# Substitutions in a nanobody against FliT

The starting design is a 112-residue nanobody that sits against a largely helical face of the flagellar protein FliT from Clostridium.

Target: MKLDLERDMENLRDVTCELIDKLQKNDYDALENLMDERQKLLDNLEKLHCTKERYRDAIDQFQVITFQQKLSKIMAEKKHKLREKIDDISRRKSLTKGYNKHIGASIFSKKI

Starting design: EVQLVESGGGLVQAGGSLRLSCVASGIISSSNLMAWYRQPPGNERDWVATILRRVTVYADSVKGRFTVSRDNAKNTLYLQMNSLEPEDTATYYCWDEKRDIWGQGTLVTVSS

Computed backbone of the complex, before any changes:
């Protein structure tokens, strides 16, 4: 069986990459669905009881931080075009509250 | 078994340009993460750039000077290197994440 951690980290990276690609093309049609899928992956990763070393190794293997940083930059750059969509998604799923914890150090060691 | 072969390295003056190629002996797809790494003489292998789908990400030291791209029809990954500096001197490797395989490398030497 493929390990749940590595599978979910790879899927998280892939969904993050697809979000970046759609935003670069100004294609917002799938934005809500991709953000929902991304949030489910983050929720699953939070529920796993793995060592901090395993989390760090998977993040490095799949370059999760690198793609997250690019997503954050492009969202900031497109802010007023995205404001209504981001606010709506955040309200429905409470994405802003949980999103910052998942992206920050709460899942990972201080030095990733 | 798929193999990666880098080419295009050589000696170049500071400020010059080089284009590296990495040819795969098998099919690579846009969903396949490919990356360039480099190993400066006497140092560890450092990440340079990654491409997944149409998304590219770069190490801070090369951002704005290097461009990664690929031609899936030719099973080839490229690294365009502009404004080269002596600090860019290294053996450059391509990496296929899905297969976890590396090329044998191509040496780039930048003289001052």
């Amino acid at each position: 069986m493929k390990l749940d951690l590595e599978r979910d980290m790879e899927n998280l990276r892939d969904v993050t990459c697809e979000l970046i690609d759609k935003l670069q093309k100004n294609d917002y049609d799938a934005l809500e669905n991709l953000m929902d899928e991304r949030q489910k992956l983050l929720d699953n990763l939070e529920k796993l009881h793995c060592t901090k070393e395993r989390y760090r190794d998977a993040i490095d293997q799949f370059q999760v931080i690198t793609f997250q940083q690019k997503l954050s930059k492009i969202m900031a750059e497109k802010k007023h075009k995205l404001r209504e969509k981001i606010d709506d998604i955040s309200r429905r799923k409470s994405l802003t509250k949980g999103y910052n914890k998942h992206i920050g150090a709460s899942i990972f060691s201080k030095k990733i | 078994e798929v193999q990666l072969v880098e080419s295009g390295g050589g000696l170049v003056q500071a400020g010059g340009s080089l284009r590296l190629s990495c040819v795969a002996s098998g099919i690579i797809s846009s969903s396949n993460l490919m990356a360039w790494y480099r190993q400066p003489p006497g140092n560890e292998r450092d990440w340079v750039a990654t491409i997944l789908r149409r998304v590219t990400v770069y190490a801070d030291s090369v951002k704005g000077r290097f461009t990664v791209s690929r031609d899936n029809a030719k099973n080839t990954l490229y690294l365009q290197m502009n404004s080269l500096e002596p600090e860019d001197t290294a053996t450059y490797y391509c990496w296929d994440e899905k297969r976890d395989i590396w090329g044998q490398g191509t040496l780039v030497t930048v003289s001052s």

All structures and binding changes here are computed; none is measured. Numbering runs sequentially along each chain, without an antibody scheme.

CDR2 supplies most contacts. Binder Leu52 and Val55 cover target Cys17 and Phe67, Thr50 hydrogen-bonds to target Gln63, and the Thr56 backbone bonds to target Lys70. Binder Leu33 and Glu97 both meet target Arg13. Each design modifies the template, meaning the best sequence so far.

## Thr50Ile

Q: If the template acquires Thr50Ile, which way does predicted binding move?

A: Downward. In CDR2, threonine hydrogen-bonds to target Gln63. Isoleucine packs against Gln63 and Phe67 but has no hydroxyl, and binder Leu33 loses touch with target Arg13. The extra packing apparently cannot replace the polar bond, so Thr50 stays.

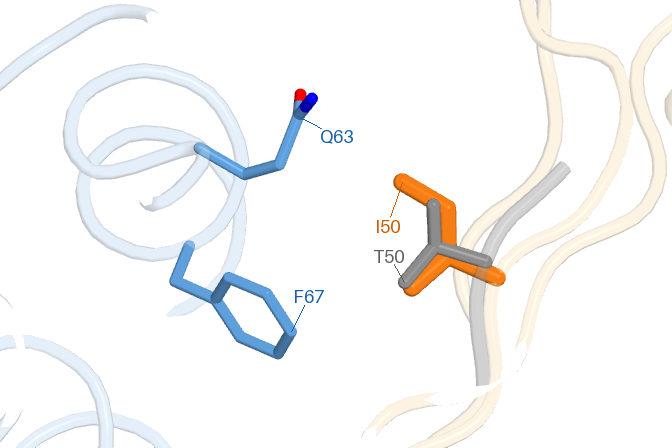
Thr50Ile beside target Gln63 and Phe67, with the old side chain gray, the new one orange and target residues blue. Here and below, any dashes link polar atoms that lie close in one sampled model; some don't hold up in repeat predictions, and the text doesn't count them.

## Trp95His

Q: Does Trp95His weaken or strengthen the modelled association?

A: It weakens it. Neither residue at this CDR3 position touches the target steadily, yet binder Leu33 and Glu97 both lose their contacts with target Arg13. Tryptophan may support its neighbours, and it is retained.

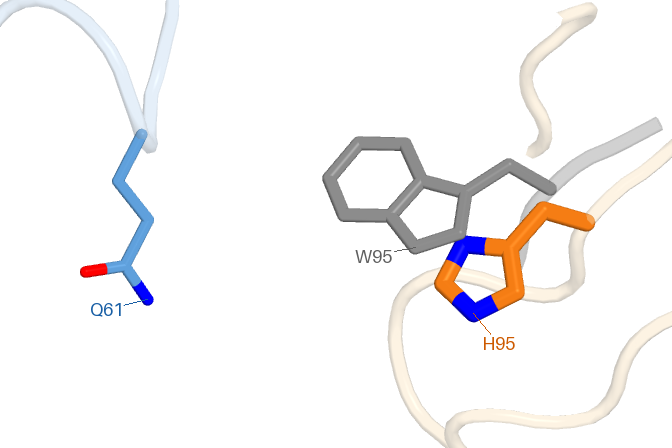
Trp95His with target Gln61.

## Glu97Phe

Q: Does predicted binding rise after Glu97Phe?

A: No, it falls sharply. This CDR3 glutamate forms a salt bridge with target Arg13, close to the like-charged Glu10. Phenylalanine yields no reliable pose, perhaps because a bulky hydrophobic ring suits these polar surroundings poorly. The template is unchanged.

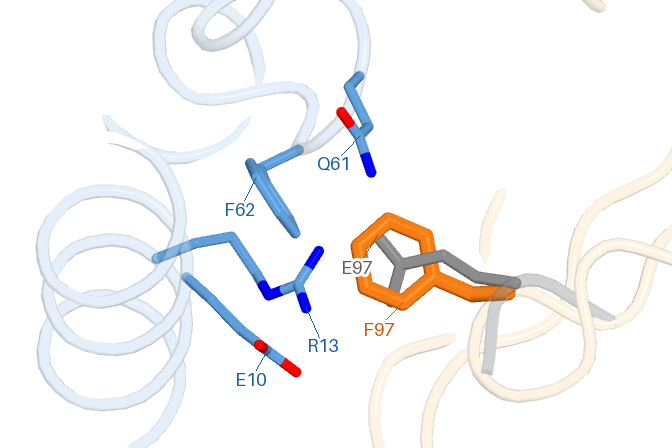
Glu97Phe laid onto the earlier pose, with target Glu10, Arg13, Gln61 and Phe62.

## Leu33Gln

Q: Does Leu33Gln enhance computed binding?

A: Yes, it does. In CDR1, leucine only packs against target Arg13 and Phe67. Glutamine hydrogen-bonds to Arg13, Gln63 and the Gln61 backbone, and rests against Phe62. Binder Trp95 and Glu97 also gain contacts with Gln61. An amide both donates and accepts hydrogen bonds, which probably suits this polar cluster. Gln33 joins the template.

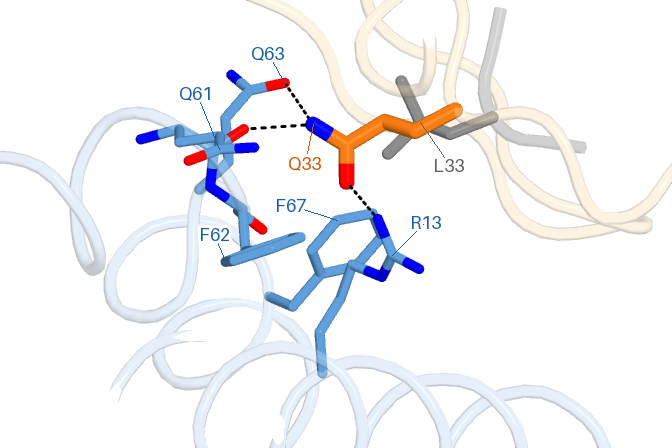
Leu33Gln with target Arg13, Gln61, Phe62, Gln63 and Phe67.

## Val55Trp

Q: What is the predicted impact of Val55Trp on binding strength?

A: It drops steeply. This CDR2 valine nestles among target Cys17, Ile20, Asp21 and Phe67. With tryptophan, no dependable pose emerges, suggesting that the large ring overfills the space. Val55 stays.

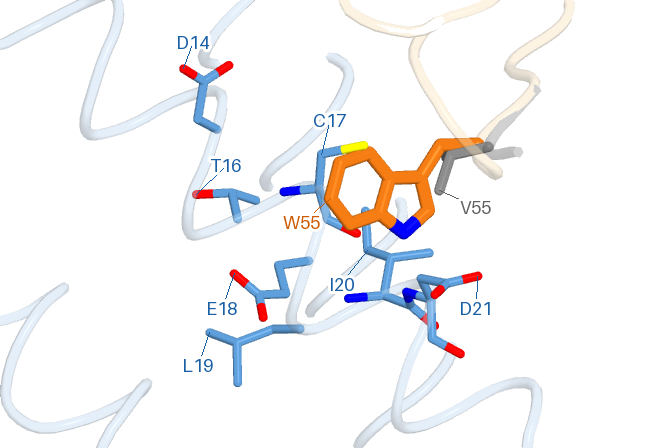
Val55Trp laid onto the earlier pose, with target Asp14 and Thr16 through Asp21.

## Ala35Tyr

Q: Does Ala35Tyr leave predicted binding unchanged?

A: No, it goes far down. The CDR1 alanine only grazes target Gln63, and the tyrosine design cannot be placed with confidence. There may be no room for a large side chain, so the template keeps alanine.

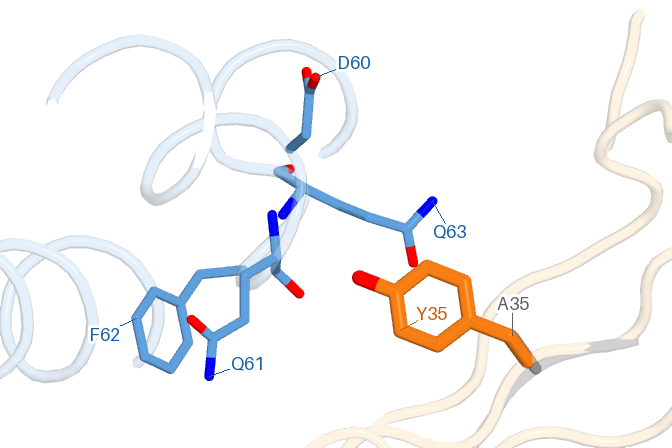
Ala35Tyr laid onto the earlier pose, with target Asp60, Gln61, Phe62 and Gln63.

## Thr56Lys

Q: With Thr56Lys, which way would binding be expected to move?

A: It stays about flat. The backbone hydrogen bond from this CDR2 position to target Lys70 gives way to a glancing contact, while binder Arg53 picks up packing against target Cys17. These changes may offset each other. Thr56 remains.

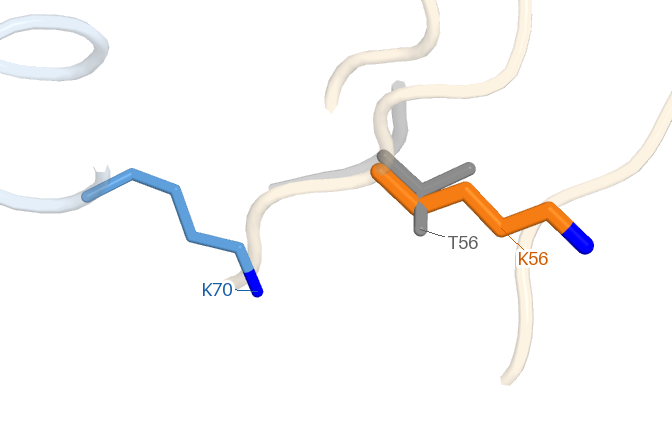
Thr56Lys with target Lys70.

## Thr56Glu

Q: Is the predicted association weaker or stronger with Thr56Glu?

A: Much weaker. Glutamate keeps threonine's backbone bond to target Lys70 and, despite its opposite charge, forms no salt bridge with it. The contacts do not explain the loss, and the substitution is dropped.

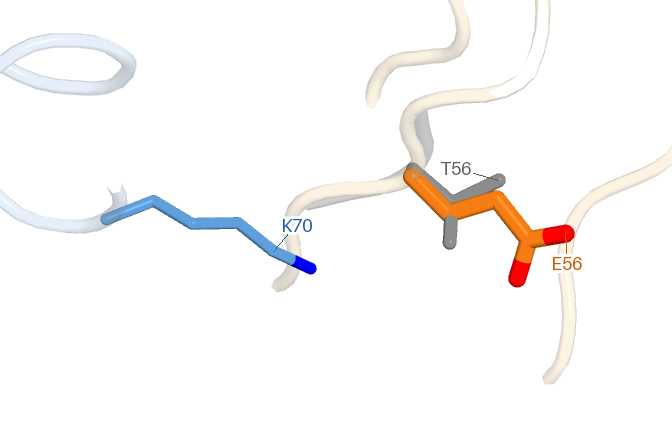
Thr56Glu with target Lys70.

## Val55Ile

Q: Does modelled binding rise after Val55Ile?

A: No, it falls. Isoleucine retains valine's packing against target Cys17, Ile20 and Phe67, but exchanges Asp21 for Lys70. Even one extra carbon may disturb a close fit. The template keeps valine.

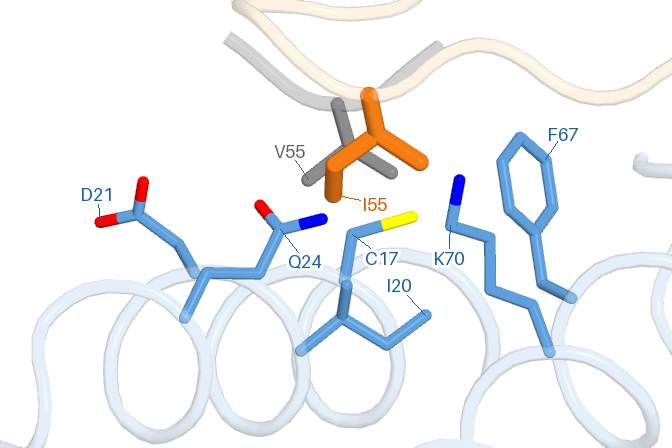
Val55Ile with target Cys17, Ile20, Asp21, Gln24, Phe67 and Lys70.

## Leu52Pro

Q: Does Leu52Pro enhance predicted binding?

A: No, it greatly reduces it. Leucine lies against target Arg13, Cys17 and Phe67, whereas proline leaves the pose uncertain. Proline restricts the backbone and lacks an amide hydrogen, so it may distort CDR2. It is not adopted.

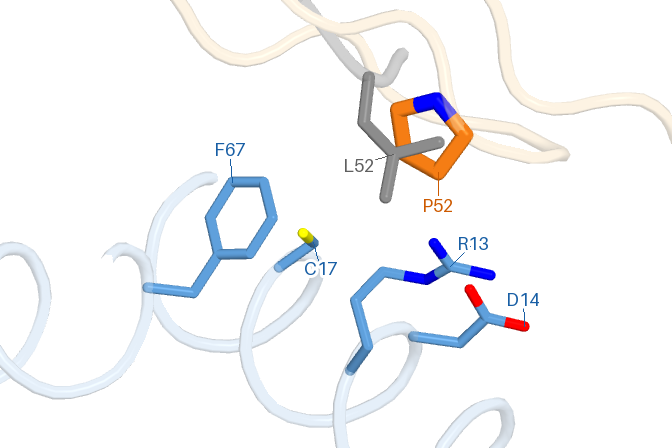
Leu52Pro with target Arg13, Asp14, Cys17 and Phe67.

## Leu52Met

Q: How does Leu52Met affect computed binding strength?

A: It decreases it greatly. Methionine keeps leucine's contacts with target Arg13 and Cys17, but loses Phe67, and the binder shifts. A flexible chain that adds no new interaction may anchor the loop poorly. The template is unchanged.

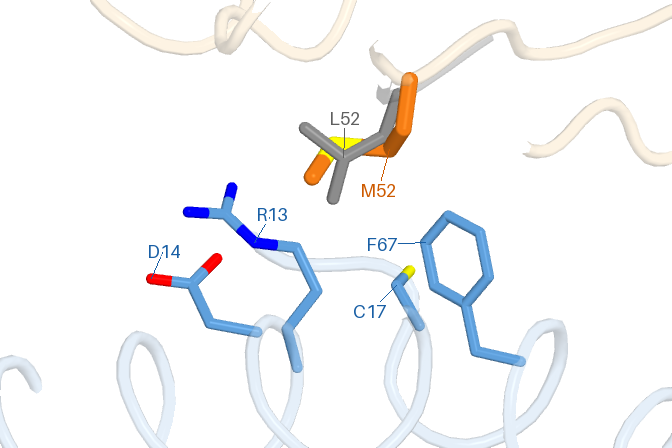
Leu52Met with target Arg13, Asp14, Cys17 and Phe67.

## Val55Asp + Trp95His

Q: Does Val55Asp + Trp95His leave modelled binding unchanged?

A: No, it falls a long way, with no trustworthy pose. In the template, Val55 covers a mostly hydrophobic patch and Trp95 rests on target Gln61. Aspartate would bring negative charge beside target Asp21, a plausible penalty, but Trp95His already hurts alone in the starting design. Their shares cannot be separated, and neither is kept.

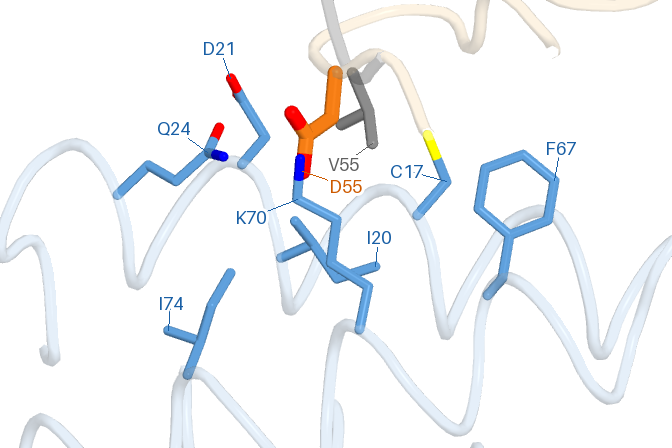
Val55Asp laid onto the earlier pose, with target Cys17, Ile20, Asp21, Gln24, Phe67, Lys70 and Ile74.

## Leu52Val + Arg54Glu

Q: If the template acquires Leu52Val + Arg54Glu, where does predicted binding go?

A: Downward. Valine touches the same target residues as leucine. At CDR2 position 54, glutamate replaces arginine's like-charge approach to target Lys25 with a salt bridge, but now lies near the negative Asp21. Binder Trp95 also loses target Gln61, and Glu97 loses its bridge to Arg13. Either substitution could be responsible, and both are dropped.

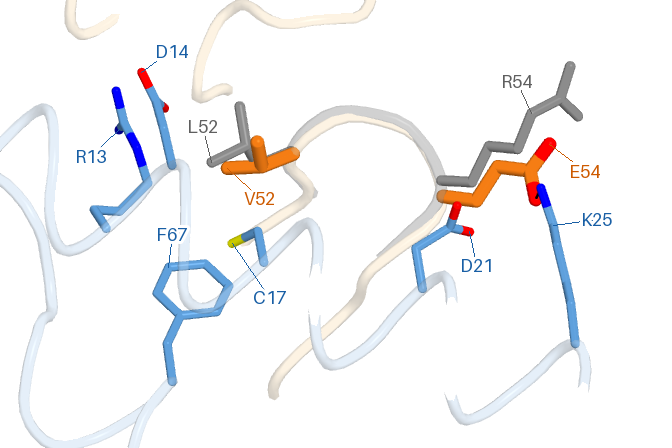
Leu52Val + Arg54Glu with target Arg13, Asp14, Cys17, Asp21, Lys25 and Phe67.

## Val55Ser

Q: Does Val55Ser weaken or strengthen the computed association?

A: It weakens it. Serine still touches target Cys17 and Asp21 but gives up Ile20 and Phe67, and the pose moves. Binder Asn32, Trp47 and Val57 gain contacts, while Gln33 loses its hydrogen bonds to target Arg13 and Gln61, and Thr50 its bond to Gln63. Valine's hydrophobic fit seems to hold the binder in register, and it stays.

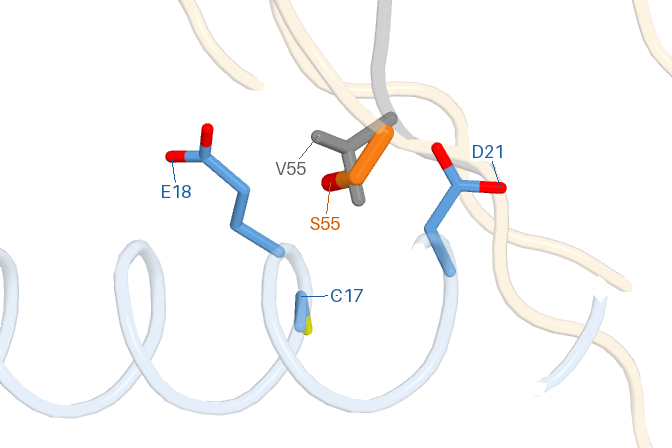
Val55Ser with the old binder laid onto the new pose, beside target Cys17, Glu18 and Asp21.

## Leu52Tyr

Q: Does predicted binding rise after Leu52Tyr?

A: Yes, it rises. Tyrosine gives up leucine's contact with target Phe67, but packs against Arg13, Asp14 and Cys17 and hydrogen-bonds to the first two. Binder Arg53 gains a salt bridge with Asp14, while Val55 loses contact with Asp21. A rigid ring with a polar tip probably suits this partly charged surface. Tyr52 joins the template.

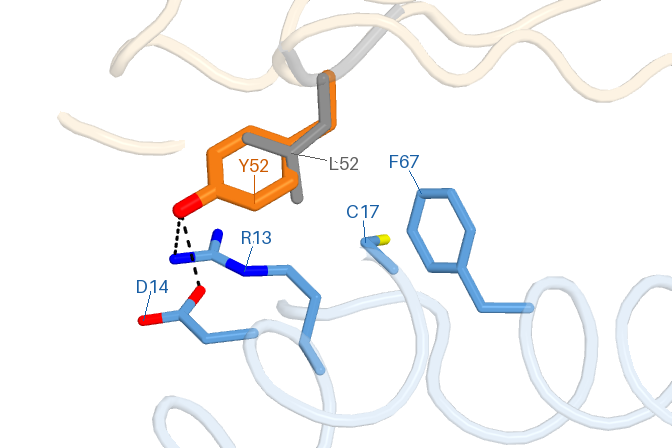
Leu52Tyr with target Arg13, Asp14, Cys17 and Phe67.

## Glu97Gln + Asp100Lys

Q: Does Glu97Gln + Asp100Lys enhance modelled binding?

A: Yes, it does. Gln97 keeps glutamate's packing against target Gln61 and Phe62 but loses the Arg13 salt bridge and the Gln61 hydrogen bond. Also in CDR3, Lys100 forms a salt bridge with target Glu6, where aspartate has no steady contact. Binder Trp95 loses touch with Gln61. A more positive loop may suit this acidic stretch, though neither substitution can be credited alone. Both are carried forward.

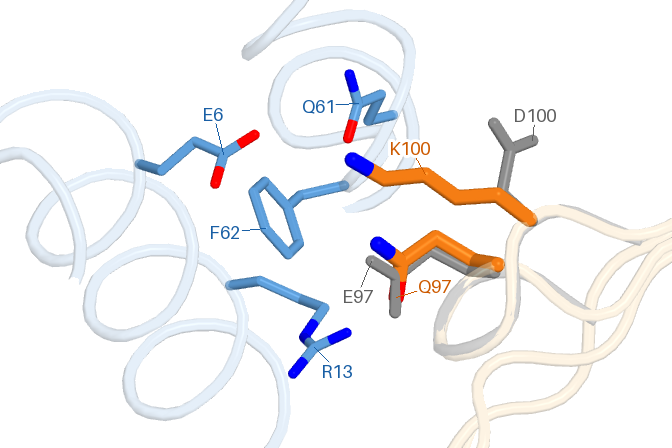
Glu97Gln + Asp100Lys with target Glu6, Arg13, Gln61 and Phe62.

## What this target wants from a binder

The best design carries Leu33Gln + Leu52Tyr + Glu97Gln + Asp100Lys. It is predicted to bind far better than the starting design, with a confidently modelled interface.

Final design: EVQLVESGGGLVQAGGSLRLSCVASGIISSSNQMAWYRQPPGNERDWVATIYRRVTVYADSVKGRFTVSRDNAKNTLYLQMNSLEPEDTATYYCWDQKRKIWGQGTLVTVSS

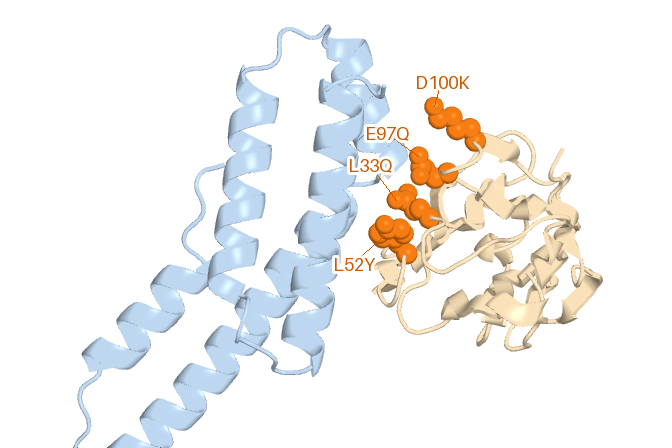
The final complex, with the target pale blue, the binder pale orange and side chains that differ from the start as orange spheres.

The predictions favor hydrogen-bonding side chains at three binder positions: Gln33 for the target cluster of Arg13, Gln61 and Gln63, Thr50 for Gln63, and Tyr52 for Arg13 and Asp14. Over the hydrophobic patch of target Cys17, Ile20 and Phe67, they favor compact Val55 above every replacement tried.

Around this core, binder Trp47 and Val57 pack against target Thr66, and the Thr56 backbone bonds to Lys70. Positive binder residues meet the target's acidic ones: Arg53 pairs with Asp14, Arg54 with Asp21, and Lys100 with Glu6. Lys100 is favored together with neutral Gln97, the only way it is tested.

The predictions disfavor large rings at binder positions 35, 55 and 97, proline or methionine at 52, glutamate at 56, and histidine in place of Trp95, even though that tryptophan makes little direct contact.